The target is a DUF35 domain-containing protein from the Terrabacteria group; the sequence may be a single domain of it.

Target sequence: MPLEPTLRVEDLRAWRGTMPVVSRYTVGPAGERFLRALKDEARLLGTRCGRCGVTYLPGRLFCERCFDELTEWIEVGPAGTVEAVTTLHLGPDGSRLKQPVLLALIRLDGADTVLVHRLGGIGAGDAQIGLRVKPVYAKAEQRTGSILDIVHFTPA

Starting nanobody, numbered sequentially from its first residue: QVQLVESGGGLVQAGGSLRLSCAASRSMADFLYVGWYRQAPGKQRELVADIFLFGMISYADSVKGRFTIARDNAKNTAYLQMNSLKPEDTAVYYCNAADWEDADDRLWGQGTQVTVSS

In silico complex, binder last:
């Protein structure tokens, strides 16, 4: 997963801890298939590079290491492992959140990249690296084809 | 009660531009997610563009390079700048948001019509 940081003054006040710099993602045709499978089937699809042995989530059309076109779609997760976590007390504009938000990098089983999402159903003191988690999906009729079709991750 | 109100729709010729606005009745910074969706007659509502968390932006492939989503927290407004409009962009456009504290409770605006004539 390419990480290309975008930093602004308001972003700096909202971003703290050991987590990687949040990067901007562009959804292309591969991203559309990932979101459609999430919306329609509650399935998490990535793409696998046979040459490099790397599985990307969300799926991508090209391998970032060898630049081969990726055509093999595989299901990953749905469980995963927290690789980084931080507690946010401030929103992007520096205002105090009414409740702290647990932000995590989650590596889904079978994927070699991480997904940024929030944790729910757990307190900050119990959220740690190595925590096993599972997605909580929005109800099928409420899914919109967006990343919020996963509402949050919760302990498995 | 939080409300989202879309504006900026209308009739425009192909190749033209429109800027849609989504005004919130409270601070836009309260939302971890803001998205624009559209629905043409007889079709399902589809994602056009969204912003998740602090700036993870995505676009539908059909609008990439032509549309730009932005959030202005100081004005409590999200924008969709739509350039190089095509007749296929004709739809009702809806703003959607989710709160940092209750992302299950998705908020929808009433929608604004965009019509692109050839």
């Amino acid at each position: 997963m390419p990480l290309e940081p975008t930093l602004r003054v308001e972003d700096l006040r909202a971003w703290r801890g050991t987590m990687p710099v949040v990067s901007r993602y562009t959804v292309g045709p591969a991203g559309e298939r990932f979101l459609r499978a999430l919306k329609d089937e509650a399935r998490l699809l990535g793409t696998r590079c046979g040459r490099c042995g790397v599985t990307y989530l969300p799926g991508r059309l090209f391998c970032e290491r060898c630049f081969d076109e990726l055509t093999e779609w595989i299901e990953v997760g749905p469980a995963g492992t927290v690789e980084a976590v931080t507690t946010l007390h401030l929103g992007p504009d520096g205002s105090r959140l009414k409740q702290p938000v647990l932000l995590a990098l989650i590596r889904l089983d079978g994927a070699d990249t991480v997904l940024v999402h929030r944790l729910g159903g757990i307190g900050a003191g119990d959220a740690q690296i190595g925590l096993r988690v599972k997605p909580v999906y929005a109800k099928a009729e409420q899914r919109t084809g967006s990343i919020l079709d996963i509402v949050h991750f919760t302990p498995a | 009660q939080v409300q989202l109100v879309e504006s900026g729709g209308g009739l425009v010729q192909a190749g033209g531009s429109l800027r849609l606005s989504c005004a919130a009745s409270r601070s836009m910074a309260d939302f971890l997610y803001v998205g624009w969706y559209r629905q043409a007659p007889g079709k399902q509502r589809e994602l056009v563009a969204d912003i998740f968390l602090f700036g993870m932006i995505s676009y539908a492939d059909s609008v990439k390079g032509r549309f730009t989503i932005a959030r202005d927290n100081a004005k409590n407004t999200a924008y969709l700048q739509m350039n190089s409009l095509k007749p296929e962009d004709t739809a009702v456009y809806y703003c959607n948001a989710a709160d940092w504290e209750d992302a299950d409770d998705r908020l929808w605006g009433q929608g604004t019509q965009v019509t692109v004539s050839s």

No laboratory measurement supports the structures or the binding outcomes described here; both are computed predictions.

The starting nanobody is the first reference. A candidate carries the mutations D30S in CDR1 and D104E in CDR3. Asp30 has no steady contact with the target, while Asp104 rests against the target's Val151. Does one lost acid and one lengthened acid help?

Prediction: The pair is expected to enhance affinity, and this candidate becomes the reference. Glu104 still meets Val151, Ser30 gains no steady contact, and the binder's Leu47 loses its contact with the target's Ser146. These contacts do not explain the gain, and the two mutations are not separated.

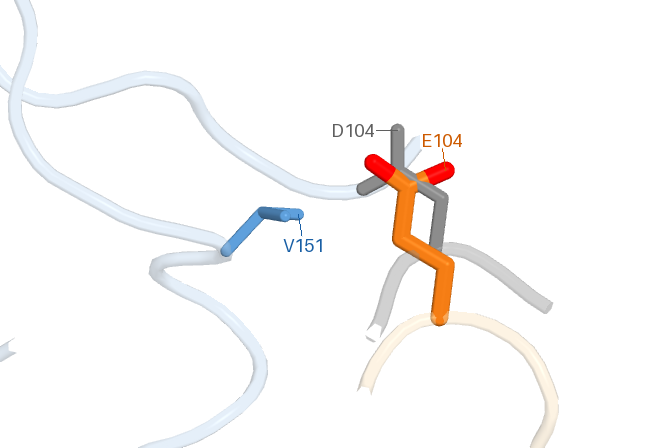
Close-up of D104E with the target's Val151; the old side chain is gray, the new one orange and the target's residues blue. These views use one predicted model apiece and draw its polar contacts as dashes; the discussion ignores those that don't recur across predictions.

Next come S27G and Y33F in CDR1 with F52L in CDR2. Ser27 has no steady contact. Tyr33 lies against the target's Ser146 and Leu148, and Phe52 against His117, Ile147 and Leu148. Can this patch spare a hydroxyl and an aromatic ring?

Prediction: Predicted affinity decreases sharply, so the reference stays. The model gives no reliable placement for the candidate, and new contacts cannot be read. Leucine lacks the aromatic ring of Phe52, which may weaken this patch, but the three mutations are tested together.

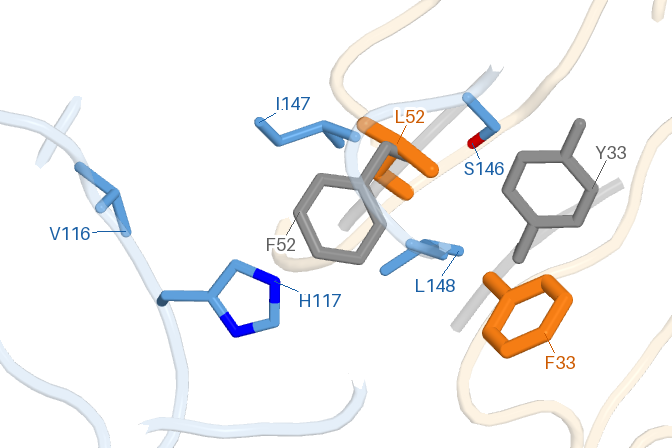
Close-up of F52L and Y33F with the target's Val116, His117, Ser146, Ile147 and Leu148.

What if CDR2 takes F54D and S58R while CDR3 takes A103V? In the reference, Phe54 sits against the target's Leu88 and Leu103. Ser58 makes no steady contact, and Ala103 only grazes Arg118 and Leu148.

Prediction: This candidate is predicted to weaken binding by a large margin, and it is not carried forward. Its binding pose is too uncertain to interpret. A likely contributor is the charge of Asp54, which suits the nonpolar surroundings of Leu88 and Leu103 poorly.

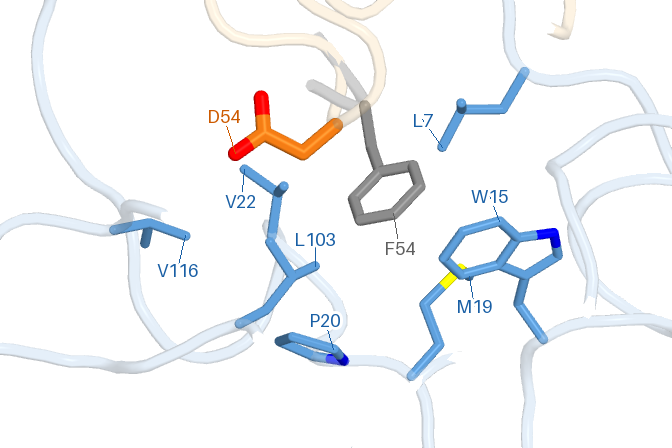
Close-up of F54D, laid onto the reference's pose, with the target's Leu7, Trp15, Met19, Pro20, Val22, Leu103 and Val116.

Now every new side chain is nonpolar: Y33I in CDR1, with F54M and S58L in CDR2. Tyr33 contacts the target's Ser146 and Leu148, Phe54 contacts Leu88 and Leu103, and Ser58 touches nothing steadily. Is greasiness enough?

Prediction: Apparently not. Affinity is expected to fall steeply, and the reference is unchanged. No dependable arrangement at the interface emerges. Isoleucine and methionine are nonpolar but not aromatic, so the loss of two rings may matter here; the test cannot say which mutation does the harm.

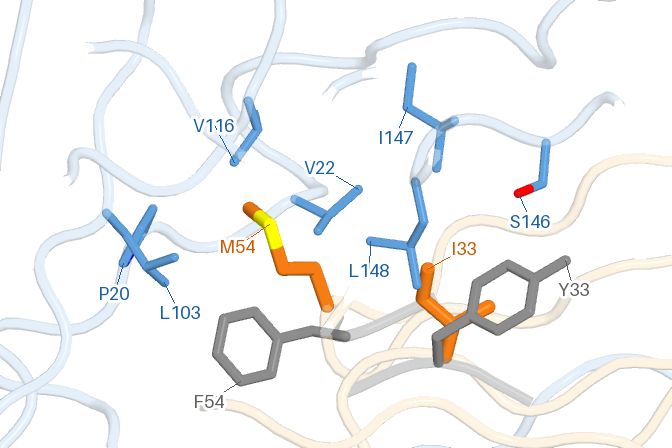
Close-up of F54M and Y33I, laid onto the reference's pose, with the target's Pro20, Val22, Leu103, Val116, Ser146, Ile147 and Leu148.

A candidate enlarges one CDR1 residue with A29L, makes another polar with Y33N, and strips a CDR2 side chain with F54G. Ala29 lightly meets the target's Pro92 and Asp93. Tyr33 touches Ser146 and Leu148; Phe54 touches Leu88 and Leu103. Does the larger residue 29 compensate?

Prediction: The combination is predicted to weaken binding greatly, leaving the reference in place. The modelled complex is not trustworthy enough to show what Leu29 does. Glycine offers no side chain to replace Phe54, a plausible part of the loss.

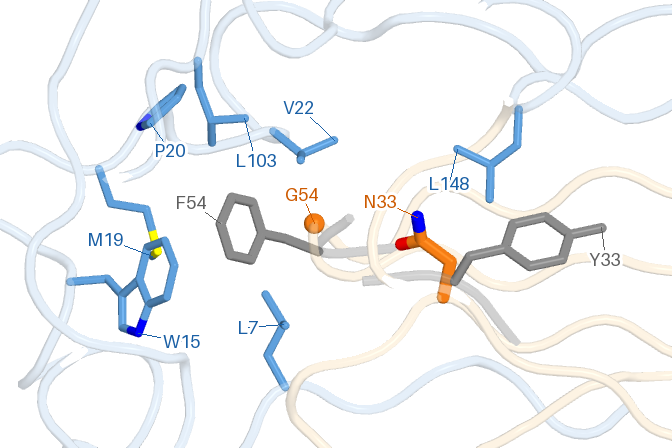
Close-up of F54G and Y33N, laid onto the reference's pose, with the target's Leu7, Trp15, Met19, Pro20, Val22, Leu103 and Leu148.

Consider S27Y and L32G in CDR1 alongside F54L in CDR2. Ser27 has no steady partner, Leu32 lies on the target's Arg118 and Leu148, and Phe54 on Leu88 and Leu103. Which way does affinity move?

Prediction: Down, and by a lot, so the earlier reference remains. The interface cannot be placed with confidence. Replacing Leu32 with glycine removes a nonpolar side chain facing Leu148, which may contribute. F54L cannot be judged on its own from this candidate.

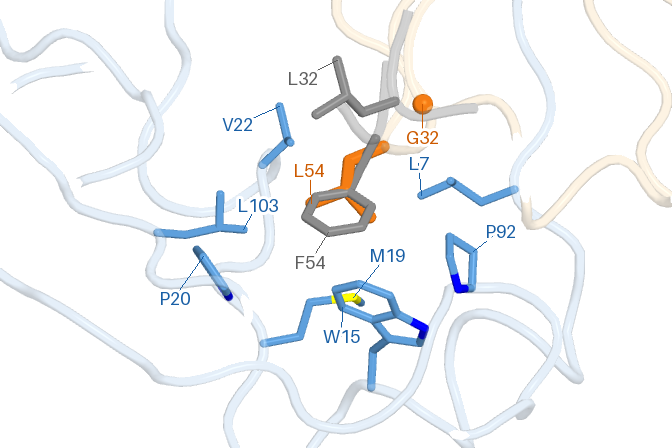
Close-up of F54L and L32G, laid onto the reference's pose, with the target's Leu7, Trp15, Met19, Pro20, Val22, Pro92 and Leu103.

Would histidine serve at position 33? This candidate has A29L, Y33H and F54G. Again, Ala29 makes slight contact with the target's Pro92 and Asp93, Tyr33 meets Ser146 and Leu148, and Phe54 meets Leu88 and Leu103.

Prediction: A large drop in affinity is expected, and the candidate is set aside. The model cannot settle on a pose. Histidine keeps an aromatic ring but is smaller and more polar than tyrosine. Since F54G is also present, the result does not isolate position 33.

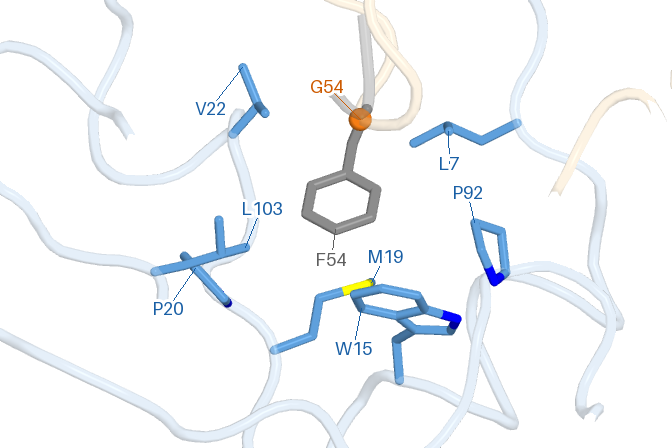
Close-up of F54G, laid onto the reference's pose, with the target's Leu7, Trp15, Met19, Pro20, Val22, Pro92 and Leu103.

Three side chains shrink or change shape in A29G, L32S and F52I. Ala29 brushes the target's Pro92 and Asp93. Leu32 rests on Arg118 and Leu148, and Phe52 on His117, Ile147 and Leu148. How much can be trimmed?

Prediction: Not this much: predicted affinity decreases strongly, and the reference holds. The computed placement is unreliable. Small, polar Ser32 is a poorer match for Leu148 than leucine, and Ile52 lacks a ring, so either change could contribute.

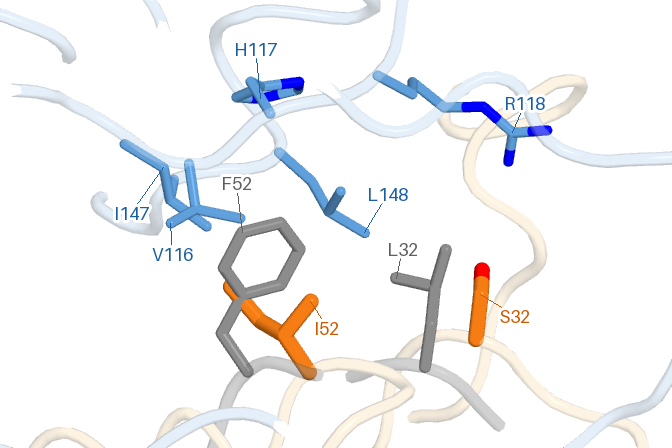
Close-up of F52I and L32S with the target's Val116, His117, Arg118, Ile147 and Leu148.

Y33R and F54R place two positive charges in the paratope. Tyr33 in CDR1 contacts the target's Ser146 and Leu148; Phe54 in CDR2 contacts Leu88 and Leu103. Can long, charged side chains take over?

Prediction: They are predicted to weaken binding severely, and neither is kept. No credible pose is available to show new partners. Arginine's charge is probably a poor exchange for an aromatic ring beside leucines, although the two positions are not tested separately.

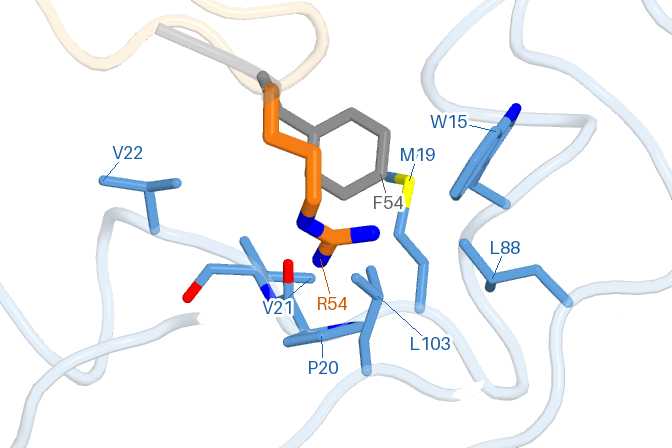
Close-up of F54R, laid onto the reference's pose, with the target's Trp15, Met19, Pro20, Val21, Val22, Leu88 and Leu103.

Suppose the strongest contacts are left alone. S58R changes CDR2, while A98L and A103H change CDR3. Ser58 has no steady contact, Ala98 slightly touches the target's Leu148, and Ala103 slightly touches Arg118 and Leu148. Are these quiet positions free to vary?

Prediction: Not in this combination. Affinity is expected to drop far below that of the reference, which stays. The model leaves the complex unresolved. All three side chains become much larger, so crowding is possible, but no contact evidence confirms it.

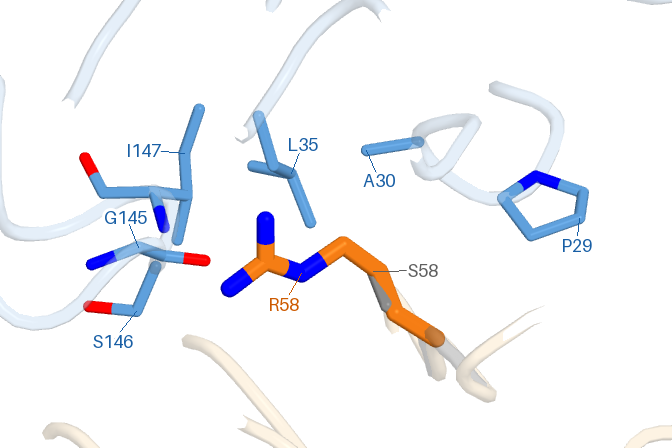
Close-up of S58R, laid onto the reference's pose, with the target's Pro29, Ala30, Leu35, Gly145, Ser146 and Ile147.

Another candidate joins A29L in CDR1, S58T in CDR2 and A103P in CDR3. Ala29 has slight contact with the target's Pro92 and Asp93, Ser58 has none that is steady, and Ala103 lightly touches Arg118 and Leu148. What do these modest enlargements do?

Prediction: They are expected to enhance affinity, and all three mutations enter the new reference. The pose shifts. Leu29 now sits firmly against Pro92 and Asp93, Thr58 lightly reaches Ala30 and Leu35, and Pro103 contacts Arg118. Added nonpolar surface may help, with credit shared among the three.

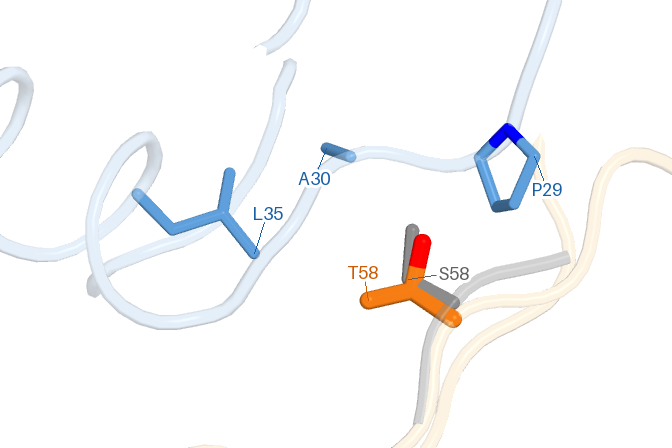
Close-up of S58T with the target's Pro29, Ala30 and Leu35.

From this reference, L32I, F54S and E104A are tried. Leu32 meets the target's Leu148, Phe54 now meets Trp15 and Leu103, and Glu104 meets Val151. Does the shifted pose tolerate smaller side chains at 54 and 104?

Prediction: Predicted affinity falls steeply, and the reference is retained. Here a shifted pose can be read. Ile32 only grazes Arg118 and Leu148, Ser54 grazes Ser23, and Ala104 has no steady contact. Lys64 gains a salt bridge with the target's Glu32, yet Phe52 loses His117 and Tyr33 loses Ser146. Small, polar Ser54 probably replaces Phe54 poorly.

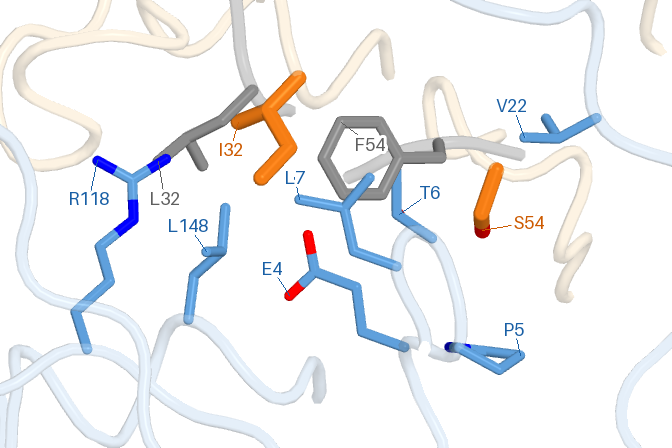
Close-up of F54S and L32I with the target's Glu4, Pro5, Thr6, Leu7, Val22, Arg118 and Leu148.

What follows from M56Y in CDR2 with E101Y and E104M in CDR3? Met56 contacts the target's Val116. Glu101 lies along Leu97 and Lys98, and its side chain hydrogen-bonds to the backbone of Lys98. Glu104 contacts Val151.

Prediction: The candidate is predicted to weaken binding drastically and is dropped. Its interface cannot be modelled reliably. Tyrosine lacks the negative charge that Glu101 places near positive Lys98, a plausible cost, though the other two mutations may share the blame.

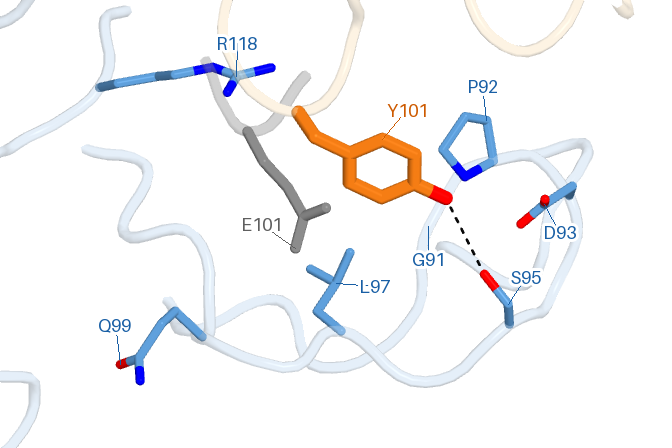
Close-up of E101Y with the target's Gly91, Pro92, Asp93, Ser95, Leu97, Gln99 and Arg118.

S30H in CDR1 accompanies F52L and I57L in CDR2. Ser30 slightly touches the target's Asp93, Phe52 rests on His117, Ile147 and Leu148, and Ile57 rests on Pro5. Is leucine an adequate substitute at both CDR2 positions?

Prediction: The answer for the trio is a large expected loss of affinity; the reference stands. No firm pose supports a contact comparison. The missing ring at position 52 is again a possible cause, but I57L and S30H are not cleared.

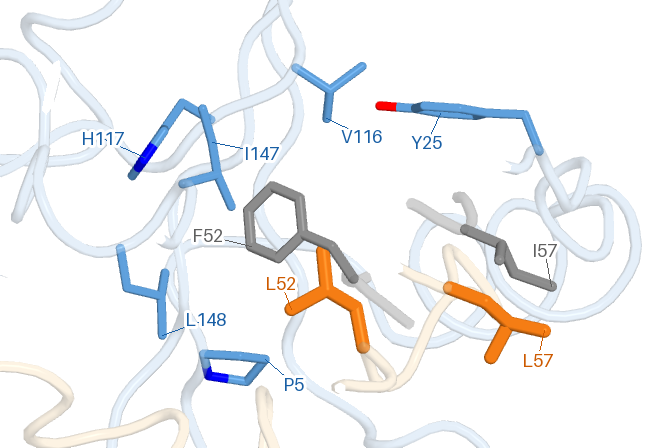
Close-up of F52L and I57L with the target's Pro5, Tyr25, Val116, His117, Ile147 and Leu148.

Two conservative mutations come next: L53I in CDR2 and R106K in CDR3. Leu53 contacts the target's Val116. Arg106 hydrogen-bonds to Thr144 and also lies against Leu148. Is preserving the general character of each residue sufficient?

Prediction: Together they are expected to reduce affinity greatly, so neither is adopted. The predicted complex lacks a dependable pose. Lysine keeps the positive charge, so charge alone may not replace Arg106, but L53I could equally be involved.

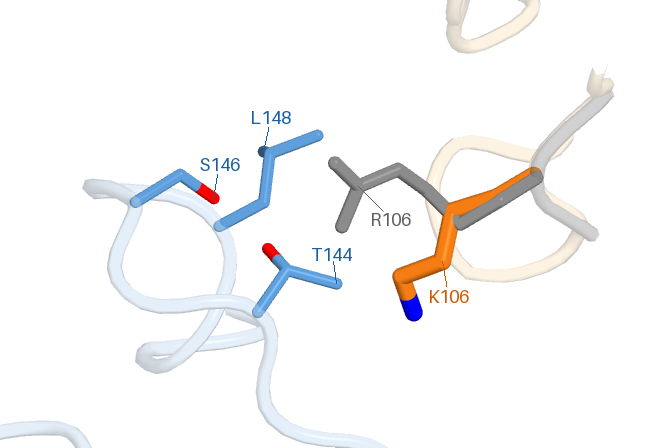
Close-up of R106K, laid onto the reference's pose, with the target's Thr144, Ser146 and Leu148.

A candidate has S30D in CDR1, with P103I and R106A in CDR3. Ser30 brushes the target's Asp93, and Pro103 contacts Arg118. Arg106 hydrogen-bonds to Thr144 and touches Leu148. Can the site accept an acid here and a short residue there?

Prediction: Predicted affinity drops by a wide margin, and the reference does not change. The new arrangement remains uncertain. Asp30 puts a negative charge near negative Asp93, while Ala106 cannot reproduce arginine's side-chain hydrogen bond; either could hurt.

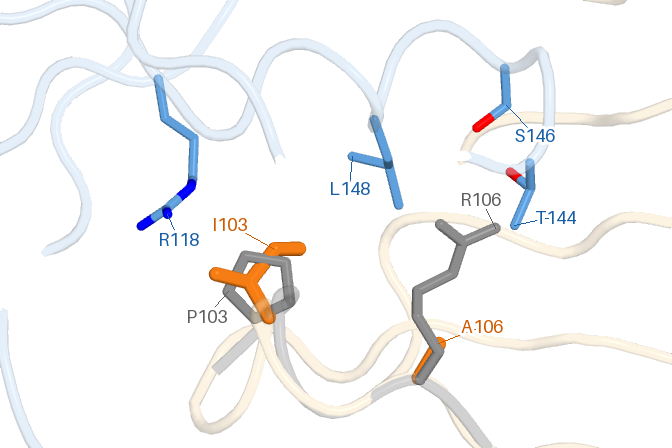
Close-up of R106A and P103I, laid onto the reference's pose, with the target's Arg118, Thr144, Ser146 and Leu148.

L32I in CDR1 now meets F54L and G55V in CDR2. Leu32 contacts the target's Leu148, Phe54 contacts Trp15 and Leu103, and Gly55 lightly touches Pro5 and Leu7. Can nonpolar replacements work as a set?

Prediction: Yes, this set is predicted to strengthen binding, and it becomes the reference. In a shifted pose, Ile32 meets Arg118, Leu54 meets Pro92, and Val55 lightly touches Leu12, Ser23 and Tyr25. Trp100 gains a backbone hydrogen bond to Arg118, and Pro103 also reaches Leu148. Retained nonpolar character may help, but no single mutation earns the credit.

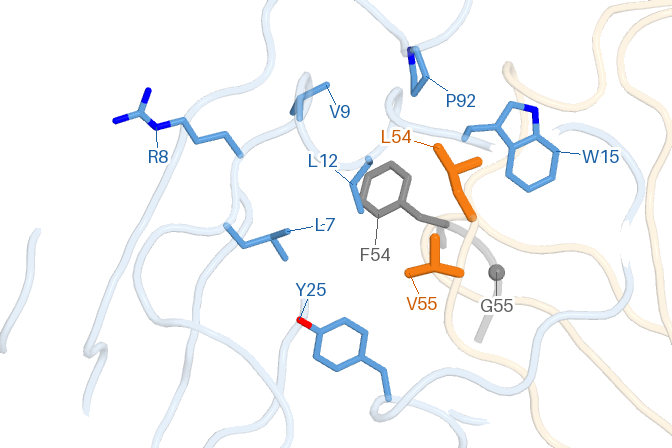
Close-up of F54L and G55V with the target's Leu7, Arg8, Val9, Leu12, Trp15, Tyr25 and Pro92.

Finally, S27L and L29H alter CDR1 while P103A alters CDR3. Ser27 slightly touches the target's Asp93, Leu29 lies on Pro92 and Asp93, and Pro103 meets Arg118 and Leu148. Does the interface keep its hold?

Prediction: Affinity is expected to decrease markedly, and the candidate is rejected. The pose shifts: Leu27 has no steady contact, His29 only skims Pro92 and Asp93, and Ala103 keeps Leu148 but loses Arg118. Smaller Ala103 and more polar His29 plausibly weaken these contacts.

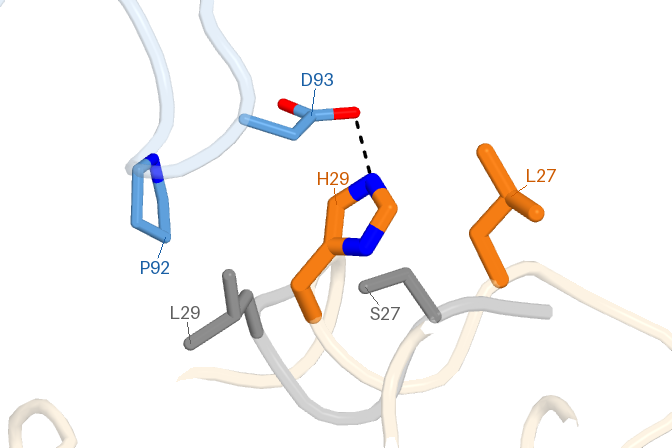
Close-up of L29H and S27L with the target's Pro92 and Asp93.

The overall best is therefore the reference containing L32I, F54L and G55V on top of the earlier accepted mutations. Its predicted affinity is far better than that of the starting nanobody.

Final nanobody: QVQLVESGGGLVQAGGSLRLSCAASRSMLSFIYVGWYRQAPGKQRELVADIFLLVMITYADSVKGRFTIARDNAKNTAYLQMNSLKPEDTAVYYCNAADWEDPEDRLWGQGTQVTVSS

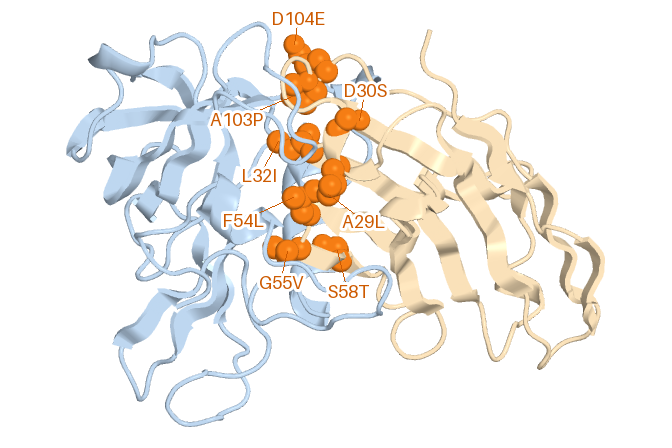
The whole final complex, with the target pale blue, the binder pale orange and the side chains that differ from the start shown as orange spheres.

What does this target want? The predictions favor a largely nonpolar CDR1 and CDR2 surface. Phe52 covers His117, Ile147 and Leu148, and every candidate replacing it with leucine or isoleucine fares much worse. Tyr33 also deserves caution: none of its five tested replacements succeeds, though always alongside other mutations. Leu29 suits Pro92 and Asp93, and Ile32 works in the final set.

Position 54 depends on context. Leucine fails in one combination and succeeds in another, while charged, serine, glycine and methionine versions all appear in losing candidates. Leu53 and Met56 supply nonpolar contacts around Val116 and are best left alone.

In CDR3, the predictions favor Glu101 near Lys98, Pro103 beside Arg118 and Leu148, Glu104 at Val151, and Arg106 at Leu148. Trp100 adds an untested but broad contact with Leu88, Pro92 and Val101. Avoid an acid at position 30 near Asp93, and do not assume that positions with few contacts are free: Thr58 belongs to a winning set, whereas arginine and leucine there appear only in losing ones. Because most mutations are tested together, these are cautious preferences, not isolated rules.